# Fitting an antibody to a bacterial PIN domain protein

A tyrosine stood at the end of a helix, with a histidine just beyond it and a phenylalanine nearby on another helix. This aromatic patch was our site on the target, a bacterial PIN domain-containing protein, and our binder was an antibody Fv. Every structure and outcome here was a prediction, presumably a reasonable guess, and none was measured.

The target sequence: MKDKFIDTNLWVYLYSSDSKALKVRELFHDIFPEIIISSQVLGELYNVIIKKNIKPAKDARVIVSDIAKYHTVVSIASRDVLKAVHLSEKYSFSYWDSLIIASAINNNCNILYSEDMQHRQKIENVLTIVNPFK

The starting design: VH: EVQLVESGGGLVQPGGSLRLSCAASGFTVGSYGTHWVRQAPGKGLEWVGAIYSYLGLTNYADSVKGRFTISADTSKNTAYLQMNSLRAEDTAVYYCARLLPEKGVLAMDYWGQGTLVTVSS VL: DIQMTQSPSSLSASVGDRVTITCRASQVKNNLLAWYQQKPGKAPKLLIYAADKLQSGVPSRFSGSGSGTDFTLTISSLQPEDFATYYCQQQRISPSTFGQGTKVEIK

Co-folded model of the target and the binder:
């Protein structure tokens, strides 16, 4: 079994009025039990919701708690950081994008859904980056 | 104590509409998934659809898509099943059930007692 | 969609018997199973989730096993309160689907 890693912006669309939310909902219908998020991405989601005034702080707290109840939240360990450094050097990703990619690989994901990375790029022959809007 | 109570069932003519309610206590509907499952008289269980309130996401069986709408009102701690364009084959006991708060599974841990919907001329 | 086929459709058994019910999925595809018990006029009750995990409050005489396409519910020593209809449900792939049910009757 291979899981699906969801980048921060896709989670943000679910709580916004952006028209891209419909596409993200369609994706989530198809992959719901396979969805993985990291503690990094969960924290980024909370921060974006607050900074963009999408929801009050109390509601943002409930949102991240509810996601953690139903979805696997993977930890960031030193092995993820070391792999991220390697990927950043090899593929010229930013460190933070490399950490998301490393977390997905280290947690047996076959797909990383992301708007901000190159659609269909294959990383280390195990992970494919997919932009669900293309 | 976690409880779910369905209401709103009854007799309705083909083509008619009916709204079922699923009142929850012991947990917050807005933080959970809620499923609707039906059982025709003498038959097995059939999944109808779900609302994953914590994501704002709904999903439906093909047999009811376009006719049924699932929603939730967090202020009343209640989920709803709006049934339109009803047909005789929609006759069933309708259950609401809570999505088990367990990662990566679709099991249903608490169920209501059901409400009967009869579609008959 | 994943079709779930239960065997047998019904069985007769005595108190104290070991009872085995099987459920087969139509495809090998990331399947996990839940098992439910339903008594006449009552809602289903969750017994087993994730193929082999016992739900809280369910007696340990119930157990689940299996993977891939073949899953089993076992009642190690049937009790009077266990006469009911049992349903399997595949629980990882939307839309969720149920087996047709297995009725366990007193012999």
């Amino acid at each position: 079994m291979k899981d699906k890693f969801i980048d921060t912006n896709l989670w943000v669309y679910l709580y916004s009025s952006d028209s891209k939310a419909l596409k993200v909902r369609e994706l989530f219908h198809d992959i719901f039990p396979e969805i993985i998020i990291s503690s990094q991405v969960l924290g980024e989601l909370y921060n974006v919701i607050i900074k963009k005034n999408i929801k009050p702080a109390k509601d943002a707290r409930v949102i991240v708690s509810d996601i953690a109840k139903y979805h696997t939240v993977v930890s960031i360990a030193s092995r993820d950081v070391l792999k991220a450094v390697h990927l950043s050097e090899k593929y010229s990703f930013s460190y933070w994008d490399s950490l998301i990619i490393a977390s997905a690989i280290n947690n047996n994901c076959n797909i990383l859904y992301s708007e901000d990375m190159q659609h269909r790029q294959k990383i280390e022959n195990v992970l494919t980056i997919v932009n669900p809007f293309k | 104590e976690v409880q779910l109570v369905e209401s709103g069932g009854g007799l309705v003519q083909p083509g008619g509409s009916l709204r079922l309610s699923c009142a929850a206590s012991g947990f917050t509907v807005g933080s959970y998934g809620t499923h609707w499952v039906r059982q025709a008289p003498g038959k097995g269980l059939e999944w109808v659809g779900a609302i994953y309130s914590y994501l704002g996401l709904t999903n439906y069986a093909d047999s009811v898509k376009g006719r049924f709408t699932i929603s939730a009102d967090t202020s009343k701690n209640t989920a709803y099943l709006q049934m339109n364009s009803l047909r005789a084959e929609d006759t069933a006991v309708y259950y609401c059930a809570r999505l088990l708060p367990e990662k990566g599974v679709l099991a249903m841990d608490y169920w209501g007692q059901g409400t009967l919907v009869t579609v008959s001329s | 969609d994943i079709q779930m086929t239960q065997s047998p459709s019904s069985l007769s058994a005595s108190v104290g018997d070991r009872v085995t019910i099987t459920c087969r999925a139509s495809q090998v595809k990331n399947n996990l199973l839940a098992w439910y018990q339903q008594k006449p006029g009552k809602a289903p009750k969750l017994l087993i989730y994730a193929a082999d995990k016992l739900q809280s409050g369910v007696p340990s005489r119930f157990s689940g096993s299996g993977s891939g396409t073949d899953f089993t519910l076992t009642i190690s020593s049937l009790q009077p309160e266990d006469f009911a209809t049992y349903y399997c449900q595949q629980q990882r792939i939307s839309p969720s689907t149920f087996g047709q049910g297995t009725k366990v009757e007193i012999k």

Residues were numbered sequentially along each chain. At the start, VH CDR-H1 and CDR-H3 gathered around that tyrosine, target Y70, while CDR-H2 reached across to target R25, H29 and F32. VL touched the target's N-terminus and P33. A script chose the edits, applying each set to the best design so far, the parent sequence.

## Trial 1

Our model estimated that VH S31→Y/Y32→W/L55→Y/L99→I greatly diminished binding. In CDR-H1, S31 had hydrogen-bonded to target D66 and K69, and Y32 had rested on K69 and Y70. L55 in CDR-H2 had met target F32, and L99 in CDR-H3 had met Y70. Three enlarged side chains may have crowded the interface, but no reliable pose emerged to show it.

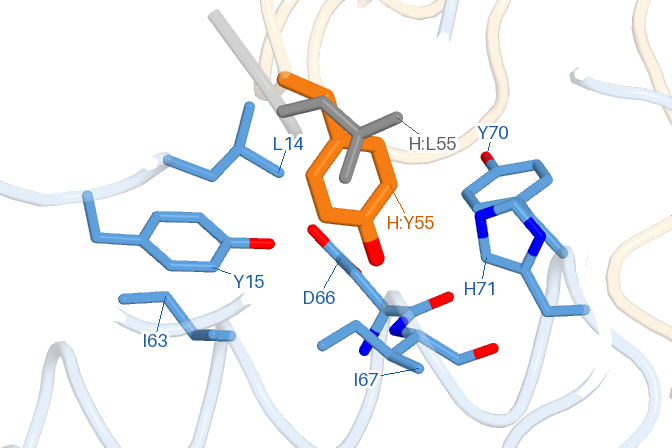
VH L55→Y near target L14, Y15 and I67, with the old side chain gray, the new one orange and target residues blue. Only one of the repeated predictions is pictured each time, with dashes for its possible hydrogen bonds; only those that persist from model to model count as bonds in the text.

## Trial 2

The VH G33→V/Y54→N/L55→R/L106→W change was predicted to hurt binding badly, leaving no dependable pose. Y54, in CDR-H2, had lain against target F32, D66, I67, Y70 and H71, a spread that a small asparagine could hardly cover. L55 and CDR-H3's L106 had both touched target F32, and G33 had grazed Y70. Any of the four edits could have been responsible.

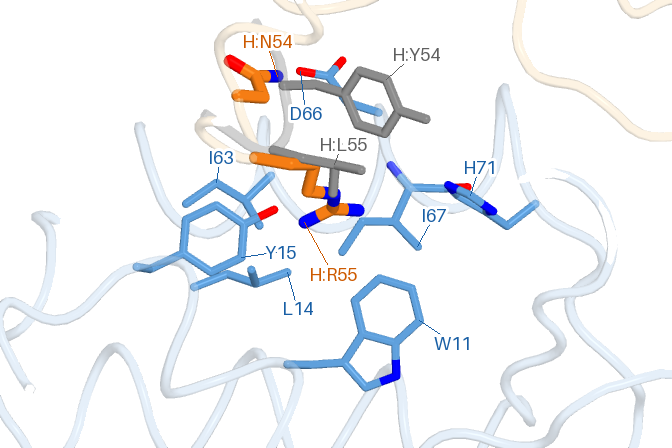
VH Y54→N/L55→R laid onto the parent's pose, near target Y15, I67 and H71.

## Trial 3

With VH L99→Q and VL S94→K applied, predicted binding stayed about flat. Glutamine kept leucine's packing and backbone hydrogen bond with target Y70. In CDR-L3, where serine had only brushed target H29, lysine hydrogen-bonded to it and formed a salt bridge with D30. Perhaps losses offset those gains, since VH Y54 left target F32 and VH P101 left Y70. The parent sequence stood.

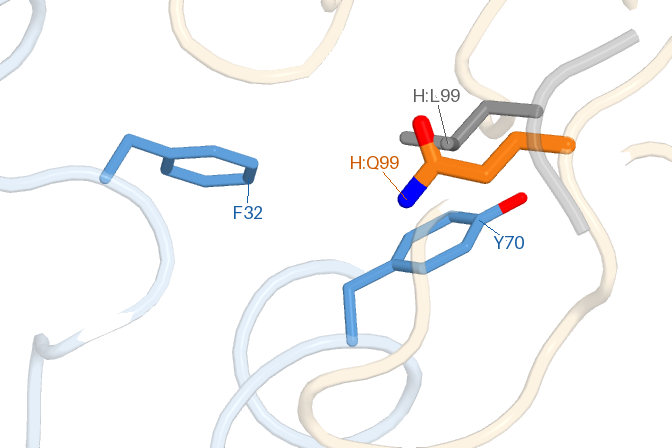
VH L99→Q beside target F32 and Y70.

## Trial 4

Grafting VH N59→S/L99→I onto the parent sequence loosened its modelled grip on the target. In CDR-H2, the shorter serine scarcely reached target H29, where asparagine had packed. I99 lost the backbone hydrogen bond to target Y70 and most of its contact. Isoleucine branches close to the backbone, which may have suited this spot poorly, though the two edits were not separated.

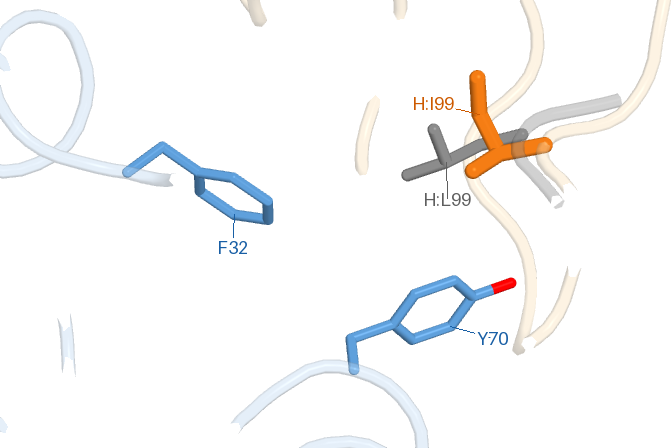
VH L99→I beside target F32 and Y70.

## Trial 5

Our model estimated that VH S31→A/L99→F/L100→I/P101→V sharply diminished binding. Alanine lacked the hydroxyl that S31 could offer target D66. The other edits rebuilt the stretch of CDR-H3 alongside target Y70, removing a rigid proline that had also touched K69. Without a trustworthy pose, the cause remained open.

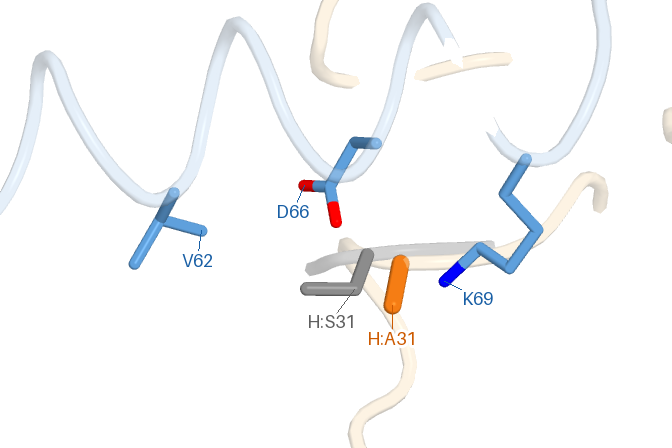
VH S31→A laid onto the parent's pose, near target V62, D66 and K69.

## Trial 6

The VH Y54→M/L57→W/P101→E/G104→L change hurt predicted binding severely, and the complex did not settle into a clear arrangement. Methionine could not reproduce Y54's ring or its hydrogen bond to target H71. Tryptophan added bulk where CDR-H2's L57 had fitted against target R25, F28 and H29. The CDR-H3 edits put a charge and a larger side chain near target Y70, so there were several suspects.

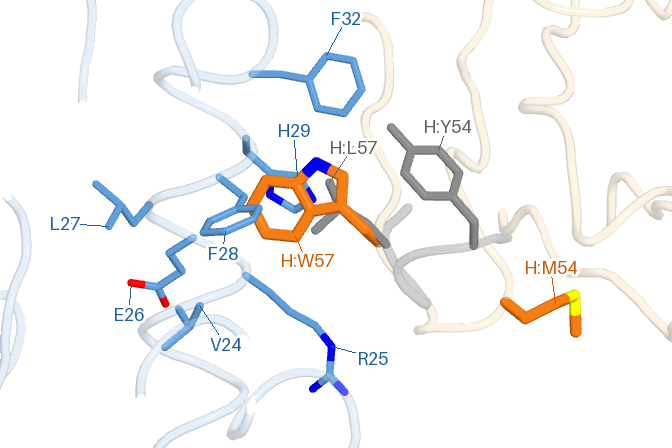
VH Y54→M/L57→W laid onto the parent's pose, with target R25, F28, H29 and F32.

## Trial 7

When VH S31→W/Y54→A/K103→S and VL R92→L were applied, expected binding went far down, with no credible pose. Besides stripping away Y54's ring and enlarging S31, these edits removed two long, positively charged side chains. K103 in CDR-H3 had hydrogen-bonded to the backbone of target A68, and R92 in CDR-L3 had paired with target D3. Neither serine nor leucine was likely to replace those bonds.

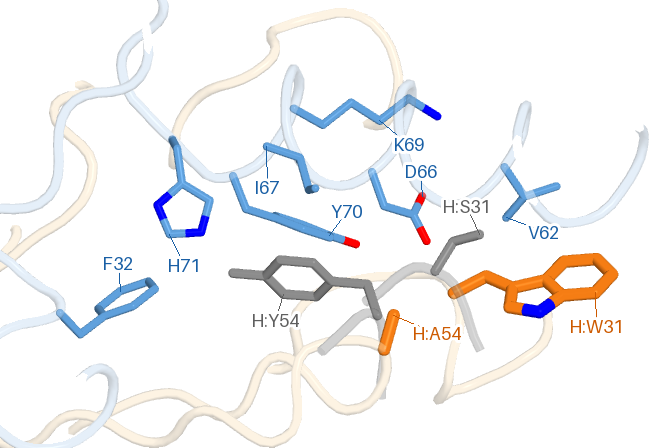
VH S31→W/Y54→A near target D66, K69, Y70 and H71.

## Trial 8

Grafting VH G33→P and VL S94→K onto the parent sequence improved its predicted grip. Where glycine in CDR-H1 had hardly touched target Y70, proline packed against it. Proline rings sit well on aromatic faces, and this one may also have stiffened the loop.

This time VL K94 only skimmed target H29, so proline seemed the likelier contributor, although it was never tried alone. VH S31 lost its bond to target K69, and VH Y54 its contact with F32. Both edits were carried forward.

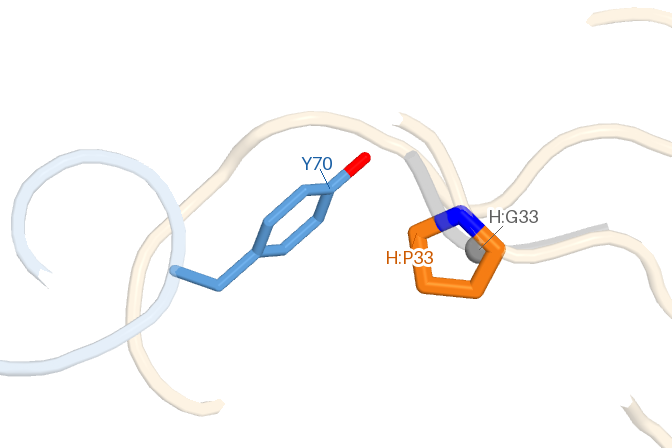
VH G33→P beside target Y70.

## Trial 9

Our model estimated that VH L55→I/L99→F greatly diminished binding. L55, which by now lay against target F28 and F32, gave way to an isoleucine touching L14 instead. F99 made no lasting target contact, and VH P33 slipped off target Y70. New contacts appeared, including a salt bridge from VH K103 to target D3, but they apparently could not make up for the disturbed aromatic packing.

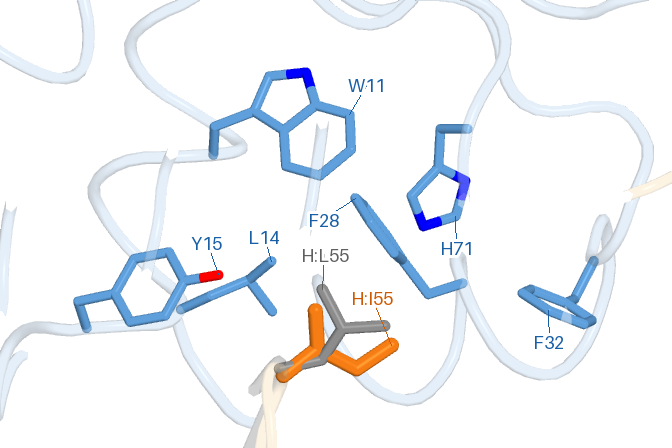
VH L55→I among target L14, F28 and F32.

## Trial 10

The VH L55→R/L99→M change was computed to hurt binding heavily. Arginine brought a charge to a position that had faced target F28 and F32, a plausible mismatch. Methionine was a milder substitution beside target Y70, but no firm pose remained to tell their effects apart.

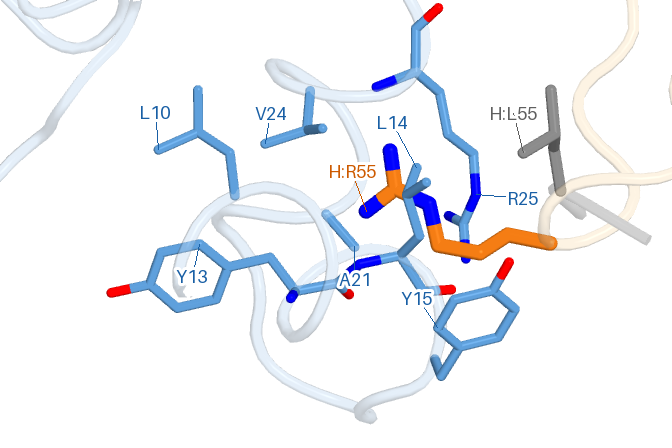
VH L55→R laid onto the parent's pose, near target L14, Y15 and R25.

## Trial 11

With VH Y52→D/Y54→A applied, predicted binding fell steeply and the pose became uncertain. CDR-H2 lost two aromatic rings together: Y52 had leaned on target F32, and Y54 had filled the space by I67, Y70 and H71. A charged aspartate and a tiny alanine probably left that largely hydrophobic surface poorly covered.

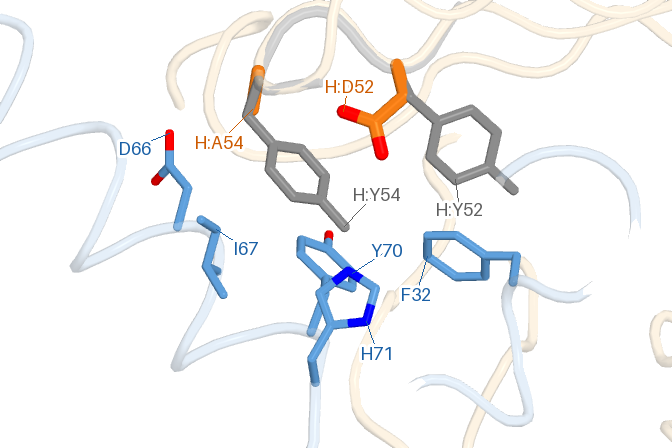
VH Y52→D/Y54→A laid onto the parent's pose, near target F32, I67, Y70 and H71.

## Trial 12

Grafting VH P33→D/Y54→W/G104→S/L106→M onto the parent sequence greatly loosened its expected grip. Aspartate replaced the proline on target Y70, and tryptophan demanded more room than Y54. In CDR-H3, G104 had shared a backbone hydrogen bond with target Y70, perhaps helped by glycine's flexibility, while L106 had touched target F32 and P33. No convincing pose showed which edit mattered.

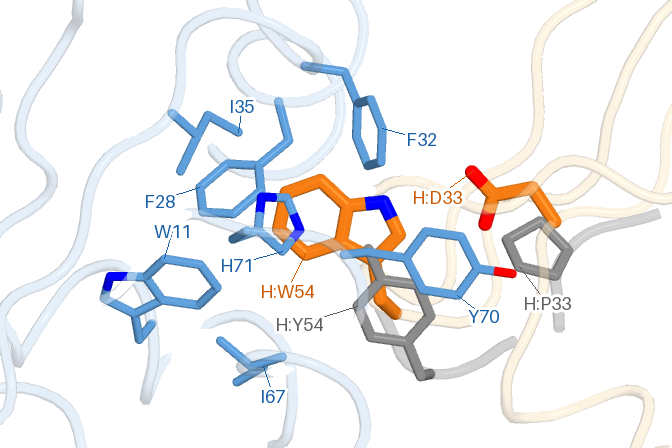
VH P33→D/Y54→W laid onto the parent's pose, near target F32, I67, Y70 and H71.

## Trial 13

Our model estimated that VH G30→S/Y52→H/L57→I/L100→I diminished binding by a wide margin. G30 in CDR-H1 and L100 in CDR-H3 had only grazed the target. Histidine offered target F32 a smaller, more polar ring, and isoleucine reshaped the side chain against target R25 and H29. These edits looked modest, yet no reliable pose survived, and the contacts did not explain why.

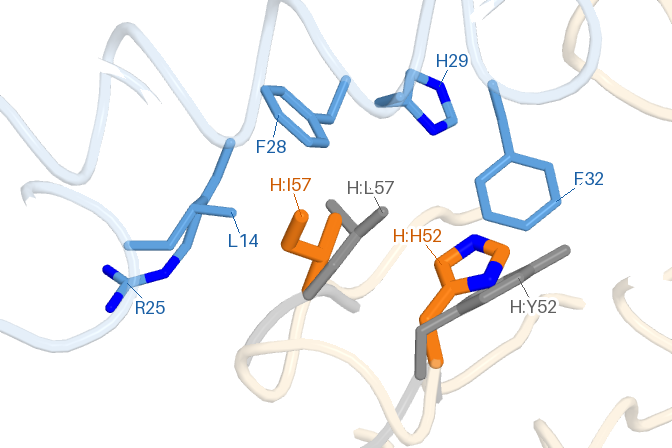
VH Y52→H/L57→I laid onto the parent's pose, near target R25, H29 and F32.

## Trial 14

The combination of VH Y54→F/L99→Q and VL R92→G/K94→S was predicted to hurt binding badly. F54 kept most of tyrosine's packing but, lacking the hydroxyl, lost its hold on target H71. VL G92 gave up arginine's salt bridge, by then made with target E34.

VH Q99 retained its contacts with target Y70, and VL S94 gained a hydrogen bond to H29. The two lost polar links were therefore the likelier causes, though VH Y32 and P101 also shed some packing.

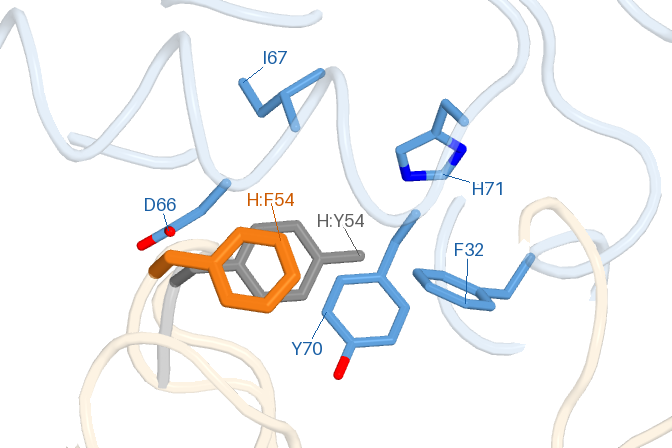
VH Y54→F among target D66, I67, Y70 and H71.

## Trial 15

When VH T58→I/N59→V and VL N30→P/D52→S were applied, predicted binding went up. Only VH position 59 touched the target steadily, with valine packing on H29 as asparagine had. The other three, in CDR-H2, CDR-L1 and CDR-L2, made no sustained contact before or after, and VH L106 lost touch with target P33. The contacts thus left the gain unexplained, though the edits may have steadied the loops. All four entered the parent sequence.

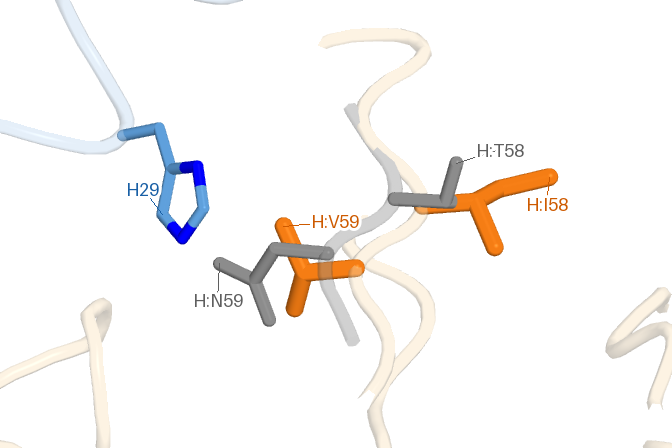
VH T58→I/N59→V near target H29.

## Trial 16

Grafting VH L99→I/K103→H and VL L32→F/R92→H onto the parent sequence greatly loosened its modelled grip. I99 again lacked the backbone hydrogen bond to target Y70. H103 touched more of the target and kept lysine's bond to the A68 backbone, but lost the one to H71. VL H92 traded the salt bridge with target E34 for packing on D30 and P33, while position 32 in CDR-L1 stayed on target P33. Extra packing seemingly did not repay the missing polar bonds.

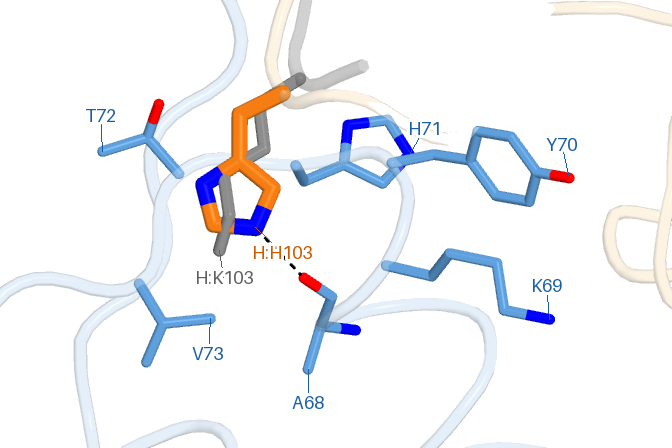
VH K103→H near target A68, K69, Y70, H71 and T72.

## Trial 17

Our model estimated that VH S31→G/L57→E/V59→I/L106→R strongly diminished binding, and it found no secure pose. Glycine removed the hydroxyl facing target D66, and isoleucine added bulk by target H29. Charges replaced the leucines against target R25, H29 and F32. Glutamate might have paired with R25, but any such benefit was lost in this combination.

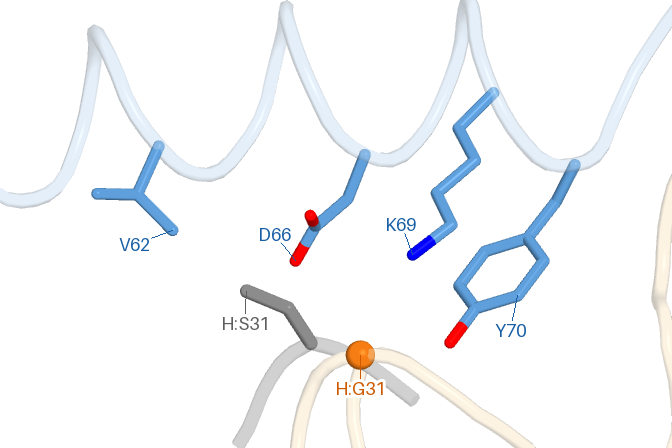
VH S31→G near target V62, D66, K69 and Y70.

## What this target wanted

The best design came from trial 15. It carried VH G33→P/T58→I/N59→V and VL N30→P/D52→S/S94→K, and was predicted to bind far better than the start, with a confidently modelled interface.

The final sequence: VH: EVQLVESGGGLVQPGGSLRLSCAASGFTVGSYPTHWVRQAPGKGLEWVGAIYSYLGLIVYADSVKGRFTISADTSKNTAYLQMNSLRAEDTAVYYCARLLPEKGVLAMDYWGQGTLVTVSS VL: DIQMTQSPSSLSASVGDRVTITCRASQVKPNLLAWYQQKPGKAPKLLIYAASKLQSGVPSRFSGSGSGTDFTLTISSLQPEDFATYYCQQQRIKPSTFGQGTKVEIK

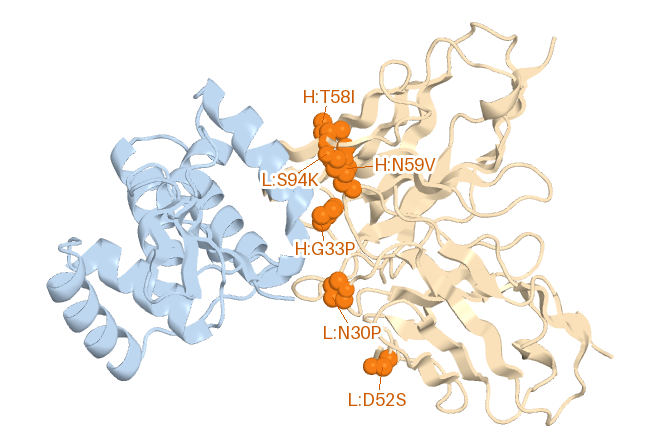
The whole final complex, with the target pale blue, the binder pale orange and side chains that differ from the start as orange spheres.

Because edits always came in groups, each preference was an inference. The predictions favored surrounding target Y70 closely, with prolines at VH 33 and 101, and with VH L99 and G104 making backbone hydrogen bonds. Glutamine appeared tolerable at VH 99. They favored tyrosine at VH 54, its ring against target I67 and Y70 and its hydroxyl available to H71. The helix from target R25 to F32 suited uncharged, largely hydrophobic partners: VH Y52, L55, L57, V59 and L106, along with VL I93.

Around that core, the predictions favored a small hydroxyl at VH 31 for target D66, lysine at VH 103 for the backbone at A68 and H71, and arginine at VL 92 for an acidic neighbor, finally E34. They disfavored sets of edits that replaced VH Y54, put isoleucine or phenylalanine at VH 99, brought charge against target F28 and F32, or exchanged these polar bonds for extra packing.